User: How does a small protein hold a site that combines a strand edge, which needs hydrogen-bond partners, with a greasy helix face, which needs cover from water? The target is D-inositol 3-phosphate glycosyltransferase from Microbacterium sp., and the binder is a 63-residue minibinder.

Target sequence: MLARHYPRTQAMTTVISNGVDTTRFTVPSEAERRDARSAIGVGDQDPLALFVGHEFDRKGLFVVLAALDELQDLRLHVVGGSPAAIDRARTQTRDRGLSGRVSFAGVGDPRSAYVAADVLVVPSRYEAAPLVLIEALSTGVPFVSGTSGIGADLIAQGAPGVACDIEYESVARAVRAMISRRSEEGRPLSQERCRAVASRYDWTPIARQYVDLARDVMRR

Starting binder: MRRREVRIDVEYEEGGKRKSFEPVVTFVSDDDDDDDDEDVSIDFDPKTFPKNANTLTATAHLV

Backbone model:
Amino acid sequence: MLARHYPRTQAMTTVISNGVDTTRFTVPSEAERRDARSAIGVGDQDPLALFVGHEFDRKGLFVVLAALDELQDLRLHVVGGSPAAIDRARTQTRDRGLSGRVSFAGVGDPRSAYVAADVLVVPSRYEAAPLVLIEALSTGVPFVSGTSGIGADLIAQGAPGVACDIEYESVARAVRAMISRRSEEGRPLSQERCRAVASRYDWTPIARQYVDLARDVMRR
Amino acid sequence: MRRREVRIDVEYEEGGKRKSFEPVVTFVSDDDDDDDDEDVSIDFDPKTFPKNANTLTATAHLV
Repeated sequence: MLARHYPRTQAMTTVISNGVDTTRFTVPSEAERRDARSAIGVGDQDPLALFVGHEFDRKGLFVVLAALDELQDLRLHVVGGSPAAIDRARTQTRDRGLSGRVSFAGVGDPRSAYVAADVLVVPSRYEAAPLVLIEALSTGVPFVSGTSGIGADLIAQGAPGVACDIEYESVARAVRAMISRRSEEGRPLSQERCRAVASRYDWTPIARQYVDLARDVMRR
Repeated sequence: MRRREVRIDVEYEEGGKRKSFEPVVTFVSDDDDDDDDEDVSIDFDPKTFPKNANTLTATAHLV
């Protein structure tokens, strides 16, 4: 009995990051930033935090609400959530005396929210929302994230970000640190540092990695 | 000019479950022209990629 095999067949495996459209998510003009902030009732000098996510408990929203008591000048804008989740979050906002400091946009395109924001805050215990961190960086917005997942990797690459524990004092310290750091270096330099890391995740360099993989398997 | 197809399977984990899709079909030429390897074309739509996974495992197969 003769067995035949095809010696040419080869598979090549590699890890390739997911991508972000860095043309769609880019540093806004001053006019674009002003318009986005005006649409949510935030003045030019008001510090604005952004939260993006649908599962408020899992993504740490209520820990962020608790942290606002230690961040008196900070406004919070929330993108995502079902109507029921938003109703619950509004009740907790009112119970904490935060009604004038927290706004809820519901489910939608977060692009204008990134344009408005000074810091993205997603202290998730889980490996959630990797693209949100990169989208924010691509828009020139630094972040506060949990201690695991893509946030730590982005920080190791030089991204402006702070990792925190999922408890309100840690969140408040991290947000204060990011706001202070951004104020000291200035927004243009902070935005440039955000973009430098985010650019590695544009679909152009990502697509090139797929091209290179195809070339490599042809050469085997 | 001969064309050879490379298929790329992409695998990721979402919610602790392993998932996969085939977002990319490439066409490469393998004739006698030394520039054929640089004529690789790739067509993929970013919208087909998962929104809740950052790290993807890509496996290329020569067909």

Reply: The starting design pairs its fourth strand with the backbone of target M12, T14 and I16, and lays nonpolar side chains along the target helix from W203 to M218. All structures and binding effects here are computed, not observed. Each round alters the running best and is compared with it.

User: Do D37V and F49T together weaken or strengthen binding?

Reply: They greatly weaken predicted binding. Binder F49, in a loop, rests against target W203 and Y210, while threonine reaches only W203. Position 37 has no lasting target contact either way. Losing the ring is the likelier cause, though the paired changes leave that unproven.

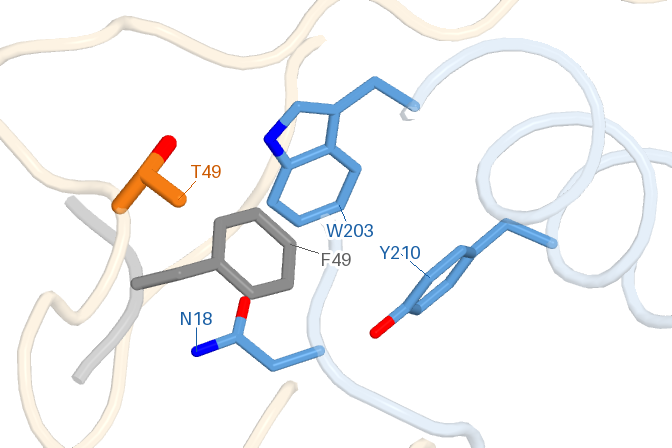
F49T beside target N18, W203 and Y210, with the old side chain gray, the new one orange and target residues blue. Each close-up shows one of several predicted models, with close polar atoms joined by dashes; the text goes by what most predictions agree on, which may be fewer bonds.

User: What does T57I do to affinity?

Reply: It leaves predicted affinity about the same, so T57 stays. This fourth-strand threonine only grazes target T13, T14 and V15, and isoleucine grazes the first two. Neither seems buried enough for its polarity to matter.

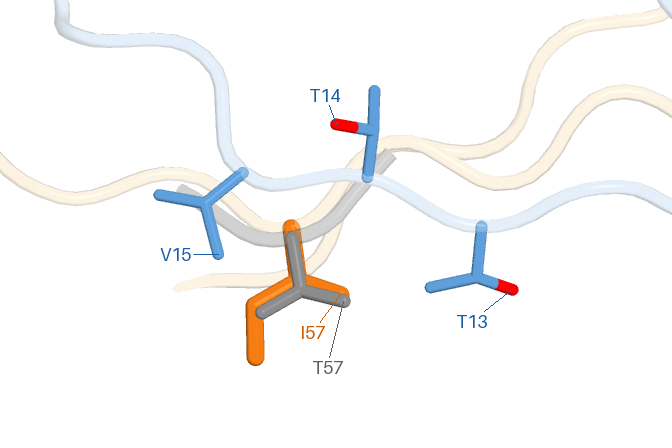
T57I with target T13, T14 and V15.

User: How does K51F fare against the running best?

Reply: It fares worse in the predictions. The binder's loop lysine brushes target L131, and phenylalanine merely brushes that and P130. The change probably swaps a well-solvated charge for a ring with nowhere to bury itself.

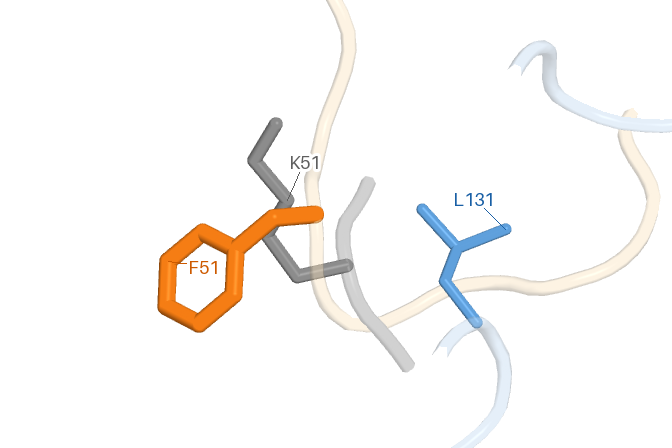
K51F near target L131.

User: Does the pair P46F and A58T reduce affinity?

Reply: Yes, predicted affinity decreases. Binder loop position 46 meets target W203 with either side chain. On the fourth strand, threonine keeps alanine's backbone bond to target T14 and its contacts with I16 and Y210, and adds L213, but binder V10 loses target Y210. Crowding at 58 or lost proline rigidity could each be responsible.

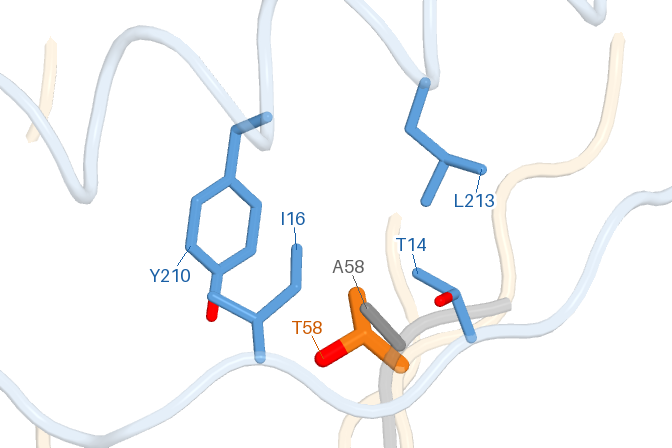
A58T among target T14, I16, Y210 and L213.

User: Does V10P weaken or strengthen binding?

Reply: It weakens modelled binding. Valine on the binder's first strand sits against target Y210, which proline hardly reaches. Proline also lacks a backbone NH, so it may disturb the binder's own sheet.

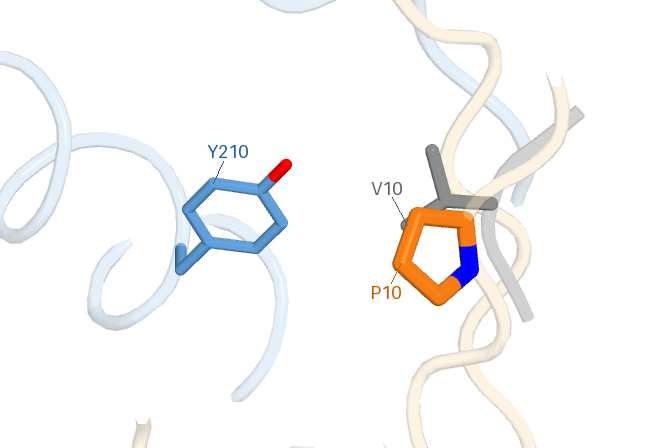
V10P next to target Y210.

User: What does A60M do to affinity?

Reply: It reduces predicted affinity sharply. Binder A60, on the fourth strand, bonds to the backbone of target M12 and points its methyl at L213 and V217. Methionine keeps these and reaches Y210, but binder V6 loses target V217 and binder V10 loses target Y210. The longer chain apparently pushes its neighbours away.

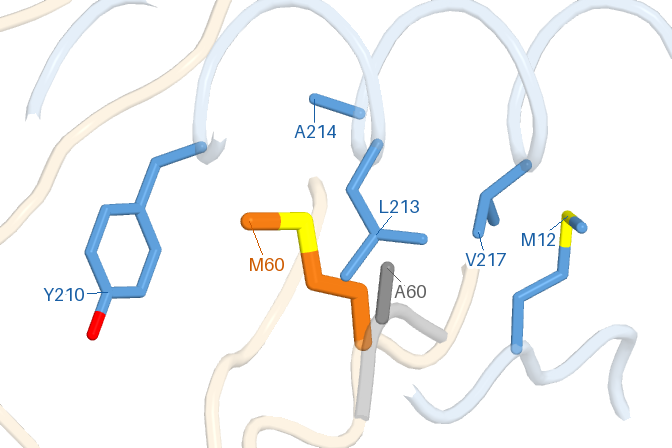
A60M among target M12, Y210, L213, A214 and V217.

User: How does A60M fare when combined with L62Q?

Reply: It is predicted to fare far worse than the running best. Binder V6 again loses target V217. Near the binder's tail, L62 covers target M218, whereas polar glutamine only skims V217. Since A60M alone already costs heavily, glutamine's share is unclear.

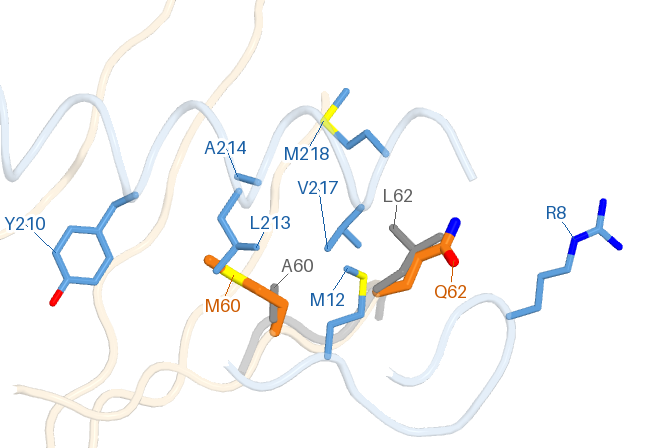
A60M and L62Q with target M12, L213, V217 and M218.

User: Does N54Y reduce affinity?

Reply: No, predicted affinity increases, and this becomes the running best. The binder's loop asparagine pairs its backbone with target N18 and contacts P130 and I150. Tyrosine retains all that, adds S17, I134 and Y201, and hydrogen-bonds to Y201. A ring with a polar tip seems well suited to this mostly nonpolar pocket.

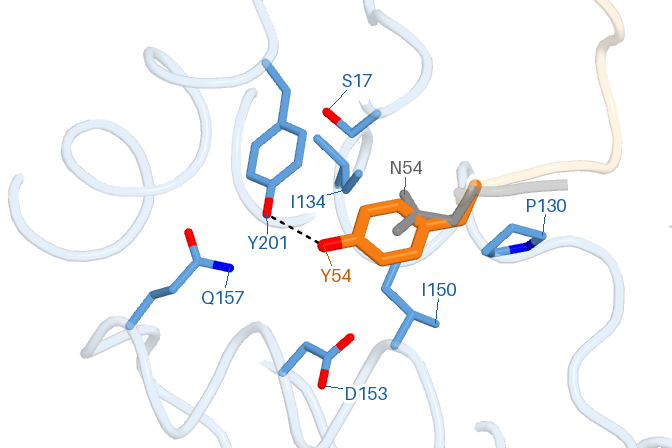
N54Y with target S17, P130, I134, I150 and Y201.

User: Does L56F weaken or strengthen binding?

Reply: Neither; predicted binding is about steady, and L56 stays. Both residues keep the fourth strand's backbone bond to target I16 and touch N18, though phenylalanine gives up S17. Small gains and losses elsewhere may cancel.

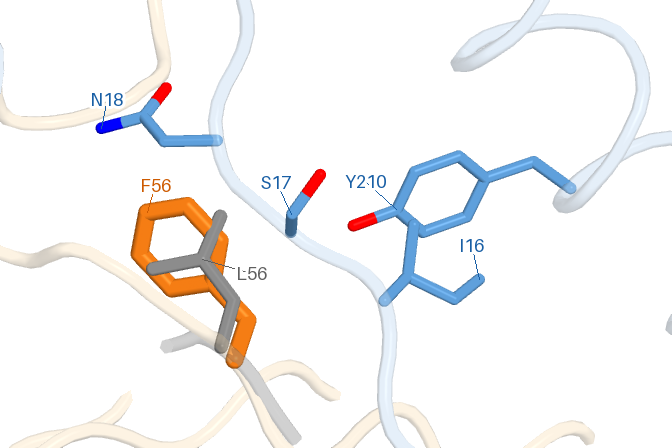
L56F with target I16, S17, N18 and Y210.

User: What do A53K and H61Y do to affinity?

Reply: They raise predicted affinity, and both join Y54 in the running best. Binder loop position 53 keeps its backbone bond to target N18. On the fourth strand, H61 only grazes target Q10 and A11, while tyrosine settles against A11. Binder V25 also gains target V211 and A214. The tyrosine offers the more visible explanation, but neither change is tested alone.

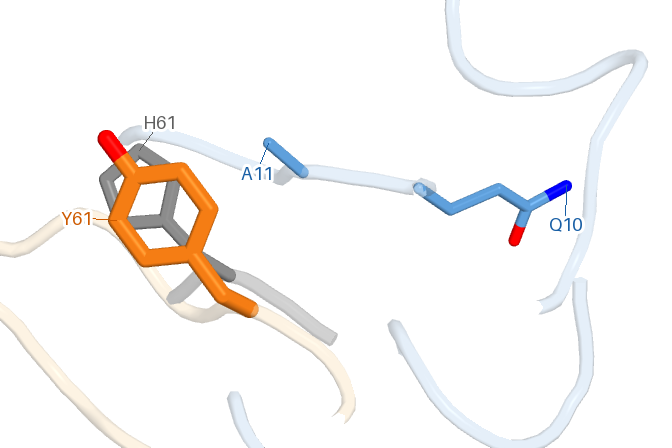
H61Y beside target Q10 and A11.

User: How does the variant with Y54G and T55S fare?

Reply: It fares far worse in the predictions. Glycine preserves the backbone pairing with target N18 and bonds to S17, but abandons P130, I134, I150 and Y201. Serine also loosens binder T55's hold on target V15. The emptied pocket probably matters most, although both changes may contribute.

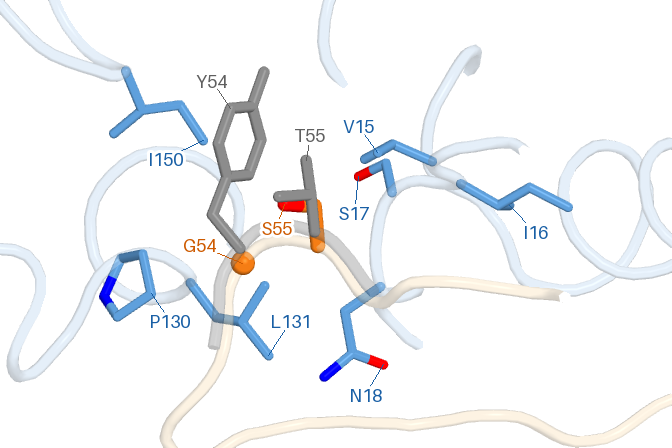
Y54G and T55S with target V15, S17, N18, P130 and I150.

User: Does L62E reduce affinity?

Reply: Yes, predicted affinity falls steeply. Binder L62 lies against target V217 and M218 in the running best. With glutamate, no reliable bound arrangement emerges, so its contacts are unknown. A charge plausibly suits that greasy patch poorly.

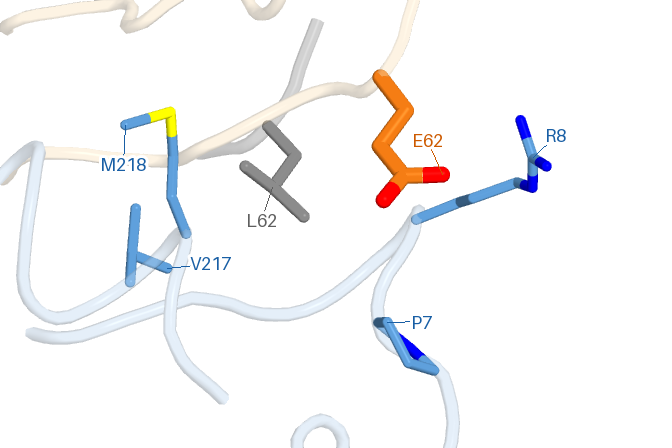
L62E, laid onto the earlier design's pose, near target P7, R8, V217 and M218.

User: With K53 and Y61 present, does L56F weaken or strengthen binding?

Reply: It weakens predicted binding. Its contacts with target I16 and N18 match leucine's, but binder V25 loses target V211 and A214, and binder F27 also loses A214. The ring may shift how the sheet sits here, though local contacts don't explain why it was tolerated earlier.

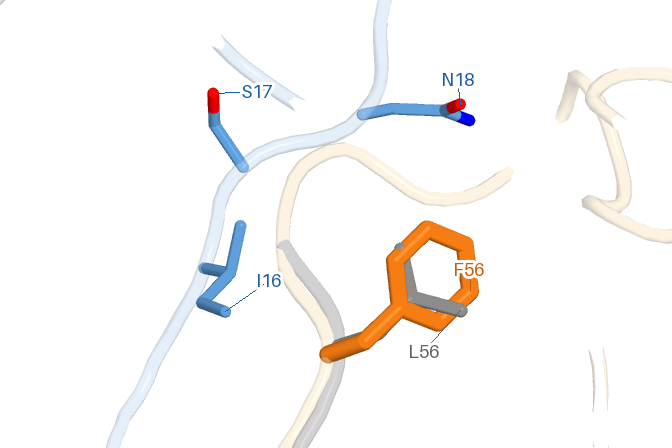
L56F with target I16, S17 and N18.

User: What do E11F and L62E do to affinity?

Reply: They reduce predicted affinity. Position 11, on the binder's first strand, stays clear of the target with either residue. Glutamate at 62 only skims target Q10 and V217 and leaves M218, again suggesting that leucine's nonpolar cover matters. The contacts don't explain why this pair costs less than L62E alone.

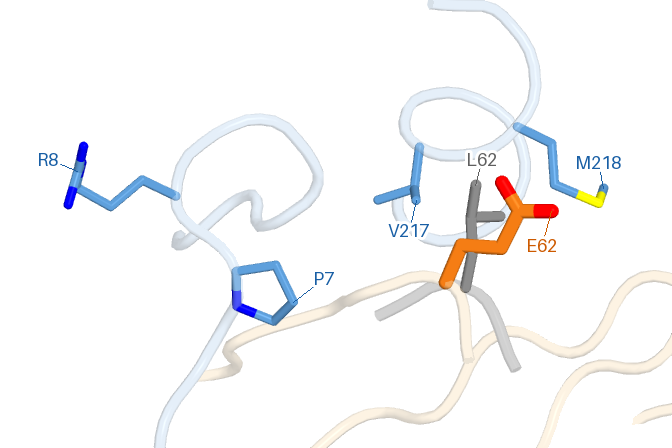
L62E near target P7, R8, V217 and M218.

User: How does D35E with L56F fare?

Reply: It is predicted to fare worse. Neither acid at binder loop position 35 engages the target consistently. Phenylalanine keeps leucine's contacts, and binder V25 again loses target V211 and A214. This resembles L56F alone on the same design, so D35E shows no clear effect.

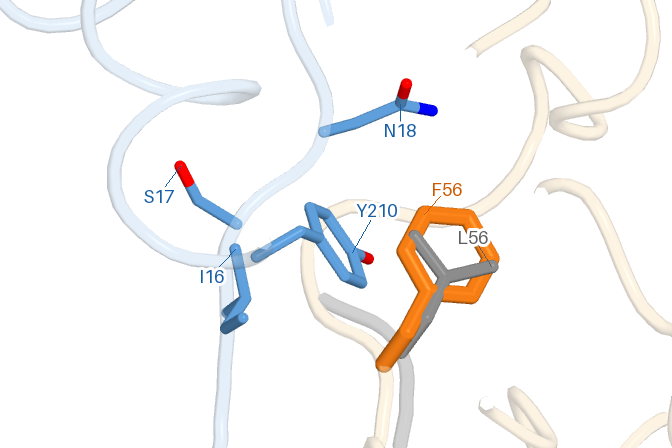
L56F with target I16, S17, N18 and Y210.

User: Does the pair R7Q and Y54G reduce affinity?

Reply: Yes, predicted affinity drops greatly. Position 7, on the binder's first strand, has no lasting target contact before or after. Glycine again loses target P130, I134, I150 and Y201. Two large losses sharing Y54G, alongside the gain from N54Y, point to the tyrosine side chain as an anchor.

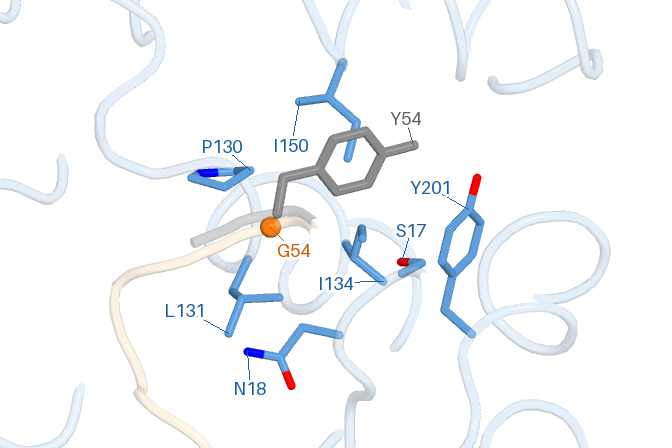
Y54G with target N18, P130, I134, I150 and Y201.

User: Do K53T and A58L weaken or strengthen binding?

Reply: They greatly weaken modelled binding. Threonine keeps the backbone bond to target N18. Leucine adds target L213 to alanine's contacts, yet binder V6 loses target V217, and binder V25 loses target V211 and A214. As with A58T, extra bulk may wedge the surfaces apart, but neither enlargement is tested alone.

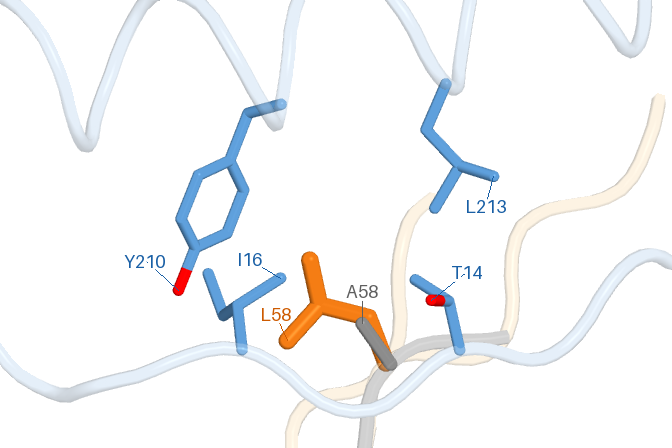
A58L among target T14, I16, Y210 and L213.

User: What does P23I do to affinity?

Reply: It raises predicted affinity and becomes the running best. Proline on the binder's second strand has no lasting target contact, while isoleucine reaches target Y210. Binder I8 gains target L213, though binder I42 loses target Y210. Isoleucine's branched, nonpolar side chain probably suits both the strand and the aromatic surface opposite.

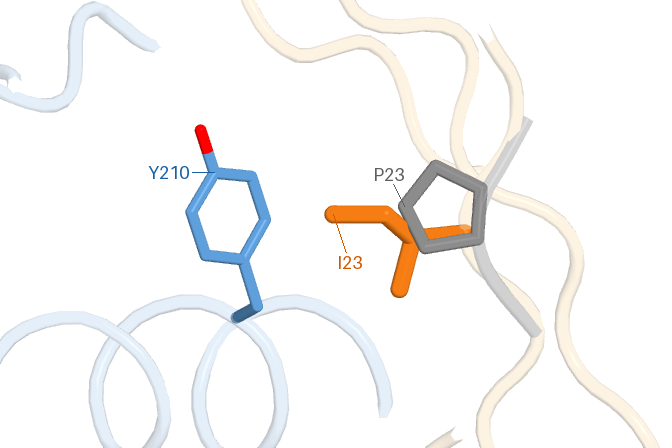
P23I against target Y210.

User: Which design is best overall?

Reply: The one carrying P23I, A53K, N54Y and H61Y. Its predicted binding is far better than the starting design's, and its interface is modelled with confidence.

Final binder: MRRREVRIDVEYEEGGKRKSFEIVVTFVSDDDDDDDDEDVSIDFDPKTFPKNKYTLTATAYLV

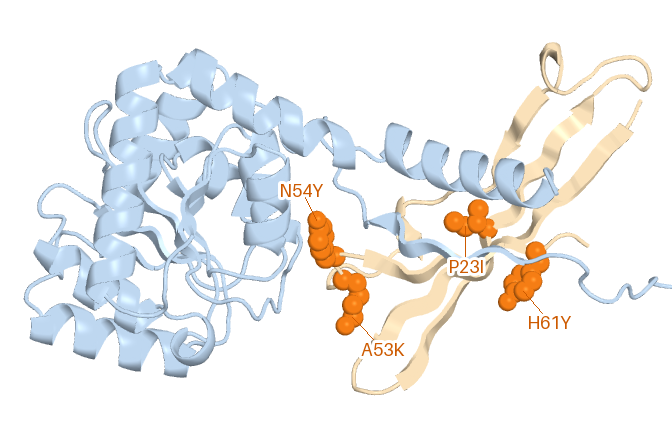
The whole final complex, with the target pale blue, the binder pale orange and side chains that differ from the start as orange spheres.

User: What does this target want from a binder?

Reply: The predictions favor a backbone that pairs along the target's edge, with binder positions 54, 56, 58, 60 and 62 meeting target N18, I16, T14, M12 and Q10 respectively. At binder 54 they favor tyrosine, which fills the pocket of target P130, I134 and I150 and hydrogen-bonds to Y201.

Along the helix, they favor nonpolar cover: binder V10, I23 and probably F49 around target Y210, and binder L62 over target V217 and M218. Binder K53 and Y61 are supported only as a pair. Where the fourth strand faces the helix, small side chains appear best, with alanine at binder 60 and probably 58.

The predictions argue against extra bulk at those two positions, proline at binder 10, glycine at 54, a negative charge at 62, and phenylalanine at 51 or 56. An added contact seems worthwhile only when the surrounding side chains can still sit closely against the target.